# A minibinder on the strands of a Devosia DUF4354 protein

The target is a DUF4354 domain-containing protein from Devosia chinhatensis, and the sequence here may be just one domain of it. The site is mostly beta strand, bordered by loops and helical segments.

Target sequence: MAALAAFTTLAVATPALANDDIAIIATERANGSMALGDTIAYSKSFDIALTNTVDEPVALEDLCLVAVTAEGDTFVLDTVDESLTTGMIEPGAALNGIAVFSSDSITVHTASAVRAGSDC

Starting minibinder, 91 residues: KIRAYLEKEDKYPGGIEAFIQRSLQDPDGVVLPINPDVTDENFDEEIEKVREKIKKLLDEGKKLIVVLREIPNKYQESFAKAVVEVWKELQ

In silico complex, binder last:
């Protein structure tokens, strides 16, 4: 009597950038702070690599970068190299630059990833 | 204020940097970058160095922005707050 062992392969769903044609790799670069009279602002910079993952050119003008913590907090883009915001990225090509995110909360220093936002 | 600028920033370059650039259009504006190698032992000494720099600039009538660079994460918030307190004392 042969026992039929059914192994169910567990599909590991890897989080992917939501419907983006551009893959974003962000490497933490530096933390900063700024005193402006009686107020403080904090910043976090990343080295950004953008890769076009589709077989057609993708425009950069609508790309919205958002810094994210492990807890899901998000931070707005403060400054970014112009090469990451203008023109097109060709199929299979990659672009590199620096992006800086800012907040009035020190929590921005805990941001470890950058993703595409939907409404910048 | 800085909060208002951050909340109204464009999605692209010009946020805090735009605020700094507008402040520097004032002929009395100055950016003071500092990157002290802060430790528990030298914290107060480094603050006193910053006090002297701020005092000199304020005595010259400058409107200043202090930028902290490459400070160890442990001290980023506490040192920035101490700088603000120095600024308040010198008003």
């Amino acid at each position: 009597m042969a026992a039929l062992a059914a192994f169910t392969t567990l599909a590991v769903a890897t989080p992917a950038l939501a419907n983006d044609d551009i893959a974003i790799i962000a490497t933490e670069r530096a933390n900063g702070s700024m005193a402006l009279g009686d107020t403080i602002a904090y910043s976090k910079s990343f080295d950004i690599a953008l890769t076009n993952t589709v077989d057609e050119p993708v425009a950069l003008e609508d790309l919205c970068l958002v810094a994210v913590t492990a807890e899901g907090d998000t931070f707005v883009l403060d400054t970014v190299d112009e090469s990451l915001t203008t023109g097109m990225i060709e199929p299979g090509a990659a672009l590199n630059g620096i992006a800086v995110f800012s907040s009035d909360s020190i929590t921005v220093h805990t941001a470890s990833a950058v993703r595409a936002g939907s409404d910048c | 204020k800085i909060r208002a600028y951050l909340e109204k920033e464009d999605k692209y370059p010009g946020g805090i940097e735009a605020f700094i650039q507008r402040s520097l259009q004032d002929p009395d504006g100055v950016v003071l970058p500092i990157n002290p190698d802060v430790t528990d032992e030298n914290f107060d000494e480094e603050i006193e160095k910053v006090r002297e720099k701020i005092k000199k600039l304020l005595d010259e009538g400058k409107k200043l922005i202090v930028v902290l660079r490459e400070i160890p994460n442990k001290y980023q918030e506490s040192f920035a707050k101490a700088v603000v307190e120095v600024w308040k004392e010198l008003q």

Nothing here comes from experiment: structures and binding effects alike are computational predictions.

At the start, the binder's second strand pairs with the target backbone at S33 and A35. Its third helix lies across target N31, I40 and I106, while its first helix and the preceding loop reach target M34, L36, D78 and T79. Each variant carries a few swaps in the parent, the best binder up to that point. Residues belong to the binder unless marked as the target's.

## The paired strand and its flanking helix and loops

Y12->L, P13->A and V66->A together score below the parent. Neither loop position holds a steady contact before or after. In the strand, V66 makes a backbone hydrogen bond to target A35, whereas A66 only grazes target M34 and A35 in a shifted pose. Poorer pairing may be the cost, though alanine has the same backbone groups and no swap is isolated.

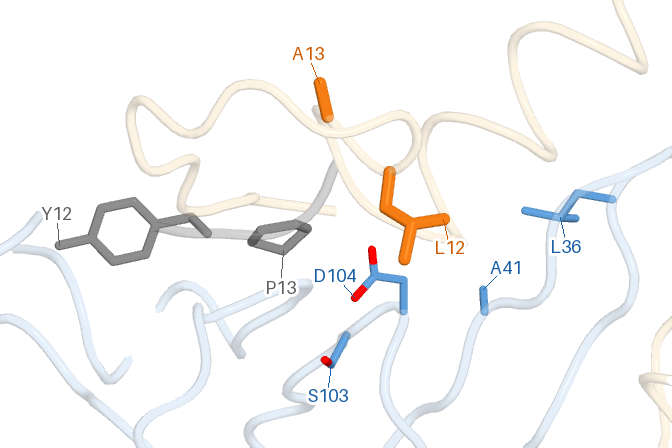
Y12->L and P13->A near target L36 and A41, with the old binder laid onto the new pose, old side chains gray, new ones orange and target residues blue. In every panel, a dashed line is a polar contact in that particular model; the text follows the consensus of the predictions, so the two can differ.

With E70->A and V84->N, the variant ranks lower. Position 70 gives up only a glancing touch on target N31. In the third helix, V84 rests against target D38 and I40; asparagine instead meets target A35 and G37 and hydrogen-bonds to the target backbone at G37 and T39. Those bonds may not repay the loss of nonpolar contact, since an amide must shed water to make them.

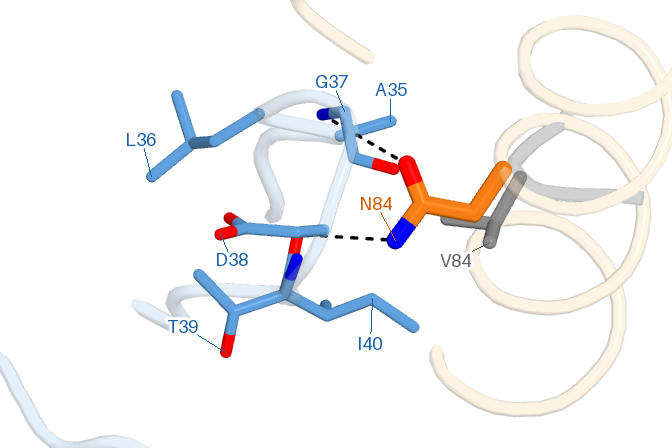
V84->N among target A35, G37, D38, T39 and I40.

The pair E70->D and E77->D scores far below the parent. Both keep their charge and lose a methylene, yet the binder can no longer be placed reliably. E77 lies against target I106 in the parent, so its reach may matter more than that of the lightly engaged E70.

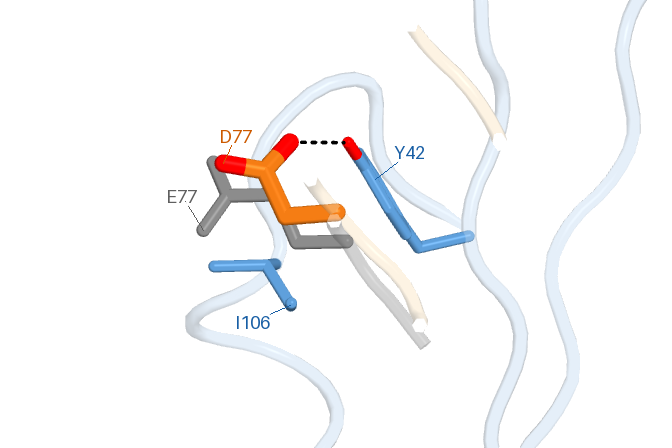
E77->D beside target Y42 and I106.

Y12->L with E17->R ranks about level with the parent, which stays. The pose moves and L12 brushes target L36 and T39. R17 keeps the glutamate's contact with target T79 and makes a backbone hydrogen bond to target D78. A positive charge near that aspartate brings no evident gain in this pairing.

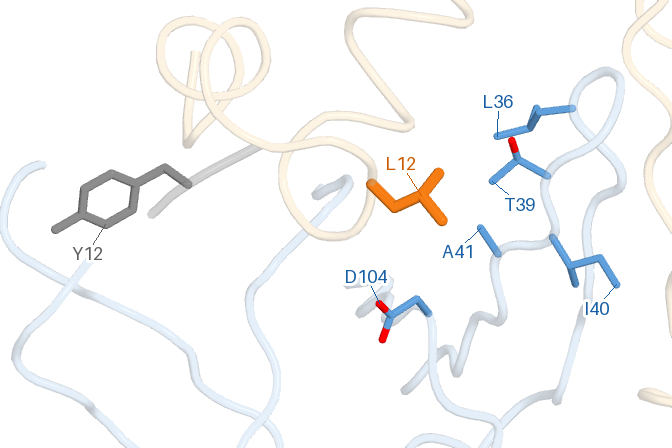
Y12->L near target L36 and T39, with the old binder laid onto the new pose.

Combining L6->F, V66->L and E77->M ranks far lower. No dependable pose emerges. In the parent, L6 has no steady contact, V66 pairs with target A35, and E77 meets target I106. Methionine looks like a reasonable neighbor for isoleucine, but its effect cannot be separated from the added bulk at the other two positions.

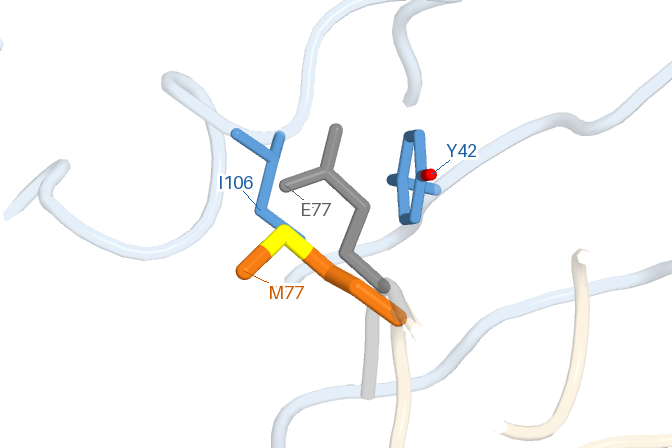
E77->M beside target Y42 and I106, with the variant laid onto the earlier design's pose.

The variant carrying L6->F, Q76->I and W87->L scores far below the parent, and its placement is uncertain. Q76 hydrogen-bonds to target S33 and the backbone of target N31 while lying against target G32 and H109. An isoleucine side chain cannot make those bonds, a plausible cause, though leucine also replaces the broad ring that covers target G37 and D38.

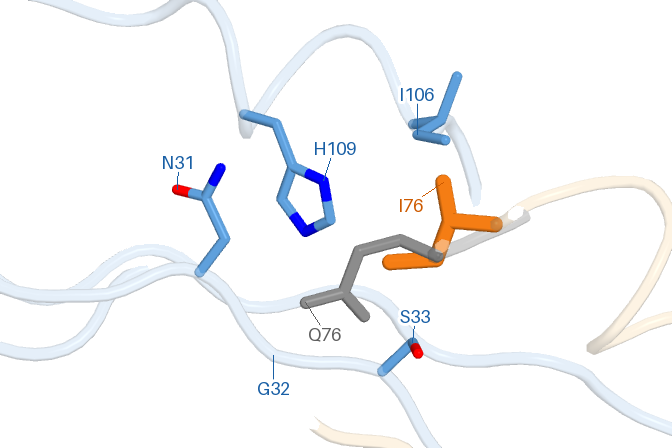
Q76->I among target N31, G32, S33 and H109.

E77->Q and V84->L rank far lower as a pair, again without a trustworthy pose. The swaps alter the helix where it meets target I106 and target D38 and I40. Aspartate, methionine and glutamine at 77 have all accompanied large drops, which suggests that both length and charge matter, although none is tested alone. Leucine may also be too big at 84.

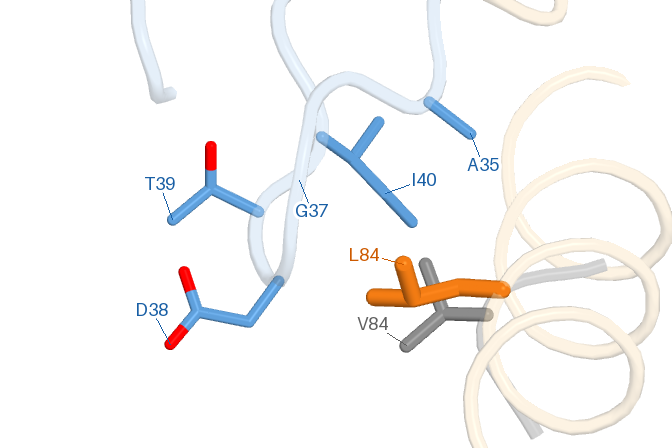
V84->L near target A35, D38 and I40.

V66->A, L68->I and R69->W together score above the parent and are carried forward. The strand resettles: the backbone bond to target S33 passes from L68 to W69, which lies against target S33 and M34 where arginine had no steady contact. I68 meets target M34, and A66 trades its bond to target A35 for contact with target L36.

Elsewhere, Y12 gains hydrogen bonds to target L36 and T39, and W87 leaves target D38. Better cover of the nonpolar target M34 and L36 may explain the gain. V66->A has also appeared in a lower-ranking variant, so the credit belongs to the combination.

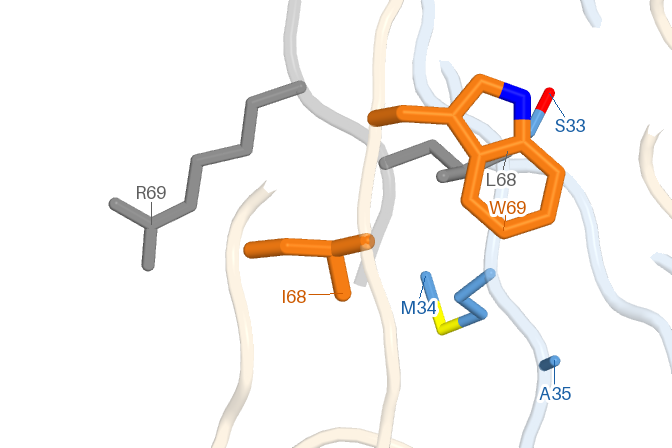
R69->W and L68->I alongside target S33, M34 and A35.

## Around target D78 and across the strand face

E17->V with L64->V ranks higher, and this variant becomes the parent. E17 touches target T79 and makes a backbone bond to target D78, but puts its negative charge close to that aspartate. Valine removes the repulsion and sits against target M34 and D78. Since arginine brought no gain in an earlier background, a compact nonpolar shape may count as well as charge. V64 only skims target A35, L36 and G37, where leucine had no steady contact.

The pose shifts too. Y12 loses its bonds to target L36 and T39, while R3 and A4 gain backbone pairing with target D78. In this parent, A66 and I68 pair with target A35 and S33, and W69 is left at the margin. The newly engaged N-terminal segment may supply much of the benefit.

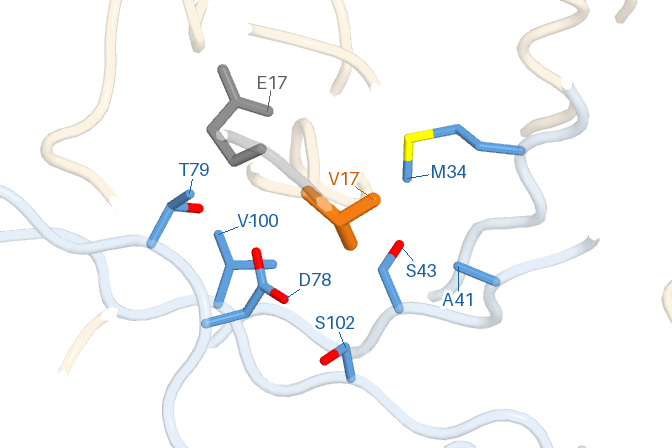
E17->V near target M34, D78 and T79.

Swapping I65->L and S78->L puts the variant below the parent. Position 65 stays in marginal contact with target A35 and L36, and binder position 78 has no steady contact either way, so local contacts explain little. In the shifted pose, K11 and Y12 bond to target T39 and L36, but I2 leaves target L77 and V80, and R3 loses its pairing with target D78.

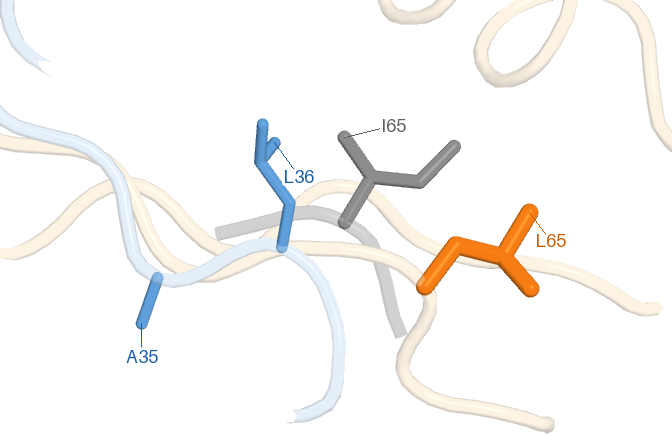
I65->L beside target A35 and L36.

R3->Y, G14->N and W69->S rank lower together. R3 has both a backbone bond and a salt bridge to target D78; tyrosine has neither and just grazes target T79 and V80. N14 loses the glycine's backbone bond to target S43, and S69 loses a faint touch on target N31. I2 and A4 also lose contacts, and new backbone bonds from I16 and V17 to target D78 apparently do not compensate. The arginine may help hold the whole N-terminal segment down.

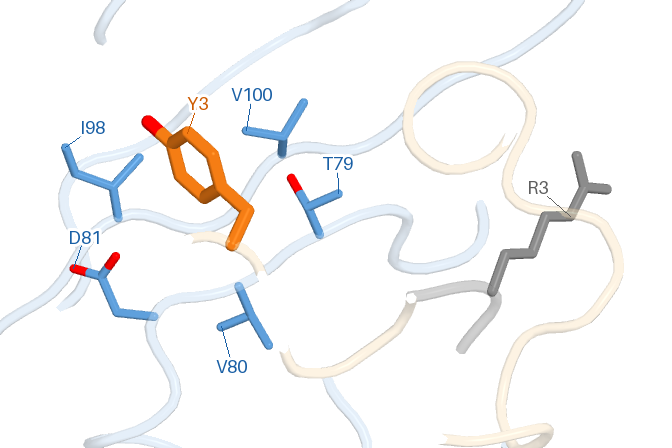
R3->Y near target T79, V80 and D81, with the old binder laid onto the new pose.

A variant with I65->V, N73->L and A80->R scores far below the parent and has no reliable pose. I65 is peripheral, but N73 hydrogen-bonds to target N31, which a leucine side chain cannot do. A80 sits directly against target I40, where arginine probably lacks room. Either helix swap could account for the drop.

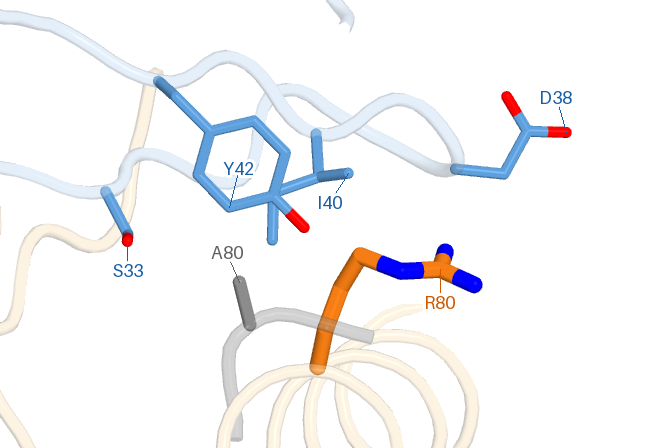
A80->R among target S33, D38, I40 and Y42.

## The first helix and the loop leading into it

P13->A plus A18->S ranks far lower. P13 makes backbone hydrogen bonds to target R29 and S45, and A18 makes one to target D78; neither replacement keeps a steady contact. L6 also leaves target V100 and V17 leaves target M34, although the third helix gains contacts with target N31 and I40. Proline restrains a loop and alanine favors a helix, so the swaps may loosen the backbone shape those bonds need.

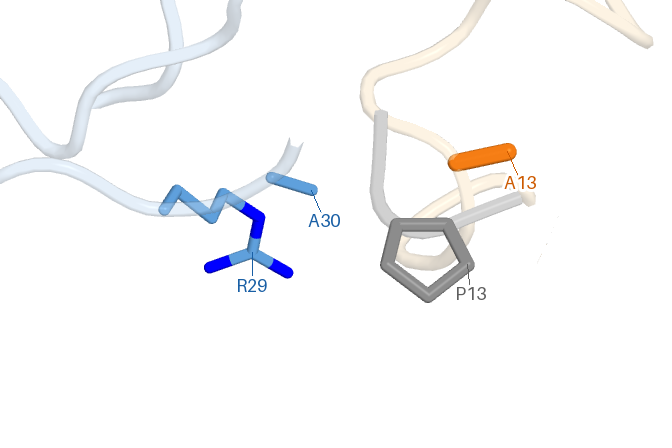
P13->A near target R29 and A30.

With A18->S, I20->L and N73->S, the design scores far below the parent. S73 still hydrogen-bonds to target N31, but S18 loses the bond to target D78 and L20 loses the isoleucine's contact with target M34. The pose shifts, bringing I16 onto target M34 while I2 and R3 lose contacts with target L77 and D78. The first-helix swaps look the likelier cause.

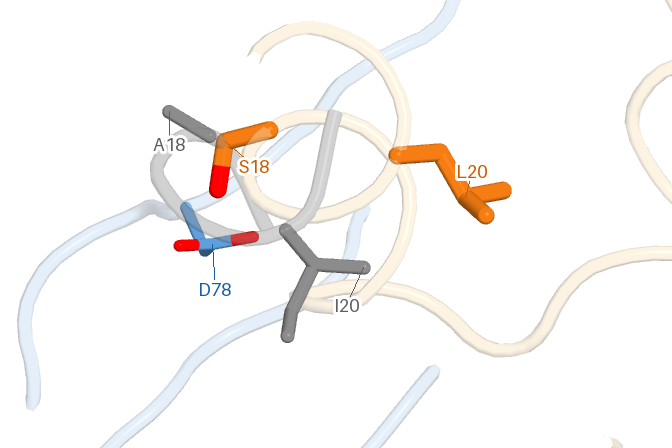
I20->L and A18->S with target D78, the old binder laid onto the new pose.

D10->V and A18->S together rank far lower. Position 10 has no steady contact as either residue, while position 18 again loses its bond to target D78. I16 and V17 find new contacts in the shifted pose, but I2 comes off target L77 and V80, and R3 unpairs from target D78. The recurrence casts suspicion on serine at 18.

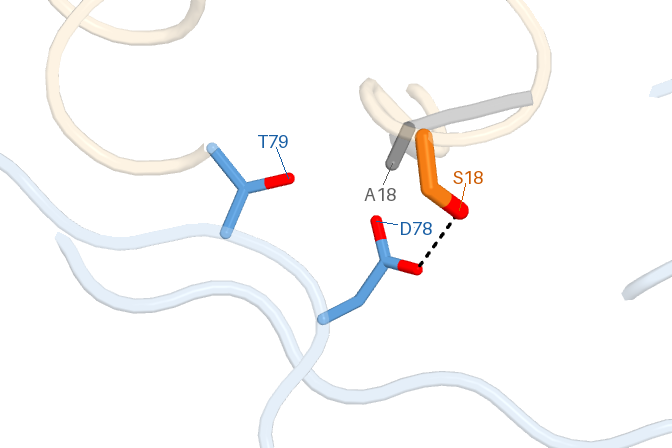
A18->S beside target D78 and T79.

Pairing D10->V with I20->L gives a variant that scores far below the parent, even with A18 intact. V10 only brushes target D78 and T79, L20 leaves target M34, and the same I2 and R3 contacts go as the pose moves. Isoleucine's branching may help seat the helix, though an effect of D10 on the binder's own loop cannot be excluded.

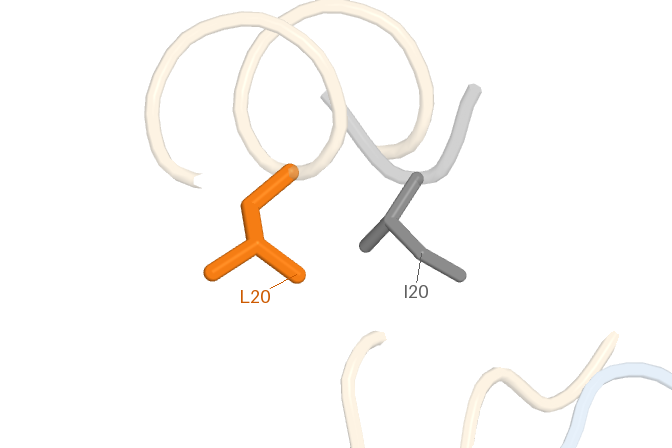
I20->L with the old binder laid onto the new pose and no target residue close enough to draw.

A18->S with I20->L ranks far lower. Here L20 does keep contact with target M34, but S18 loses the bond to target D78, and I2 and R3 again lose their contacts in a shifted pose. Q76 gains a bond to the backbone of target N31. Simply touching the methionine seems insufficient when the arrangement around target D78 is disturbed.

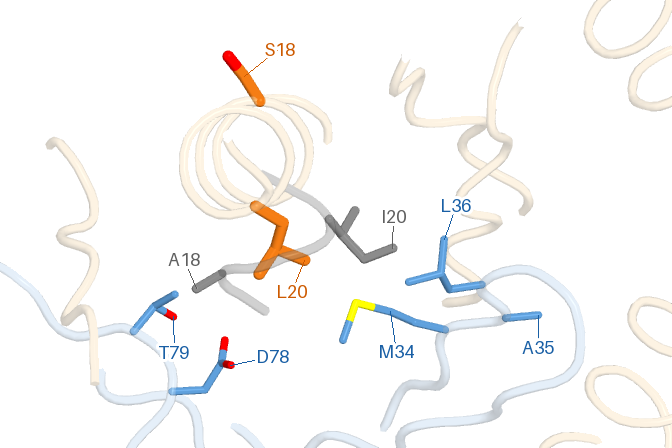
I20->L and A18->S near target M34, L36 and D78.

## The interface as a whole

The best design carries E17->V, L64->V, V66->A, L68->I and R69->W. It ranks far higher than the start, and its interface is predicted with confidence.

Final sequence: KIRAYLEKEDKYPGGIVAFIQRSLQDPDGVVLPINPDVTDENFDEEIEKVREKIKKLLDEGKKVIAVIWEIPNKYQESFAKAVVEVWKELQ

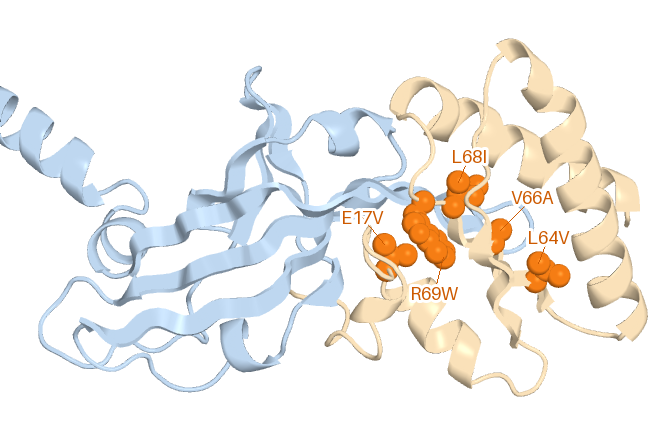
The whole final complex, with the target pale blue, the binder pale orange and side chains that differ from the start as orange spheres.

The predictions favor a binder that pairs backbones with two stretches of the target. A66 and I68 pair with target A35 and S33, while R3, A4 and L6 run along target D78 to V80. That second stretch suits a positive side chain at 3 for the aspartate, and aliphatic ones at 2 and 6 for target L77, V80, I98 and V100.

Between them, the models favor branched nonpolar V17 and I20 against target M34, aromatic F19 against target L36, and P13, G14 and A18 presenting backbone to polar partners. On the third helix they favor hydrogen-bonding side chains at 73 and 76 for target N31 and S33, glutamate at 77 beside target Y42 and I106, and small nonpolar residues at 80 and 84 against target I40.

Every swap comes with others, so these preferences are inferences. For predicted binding, the things to avoid are a negative charge at 17, serine at 18, leucine at 20, loss of R3, P13 or E77, nonpolar replacements at 73 or 76, and extra bulk or polarity facing target I40.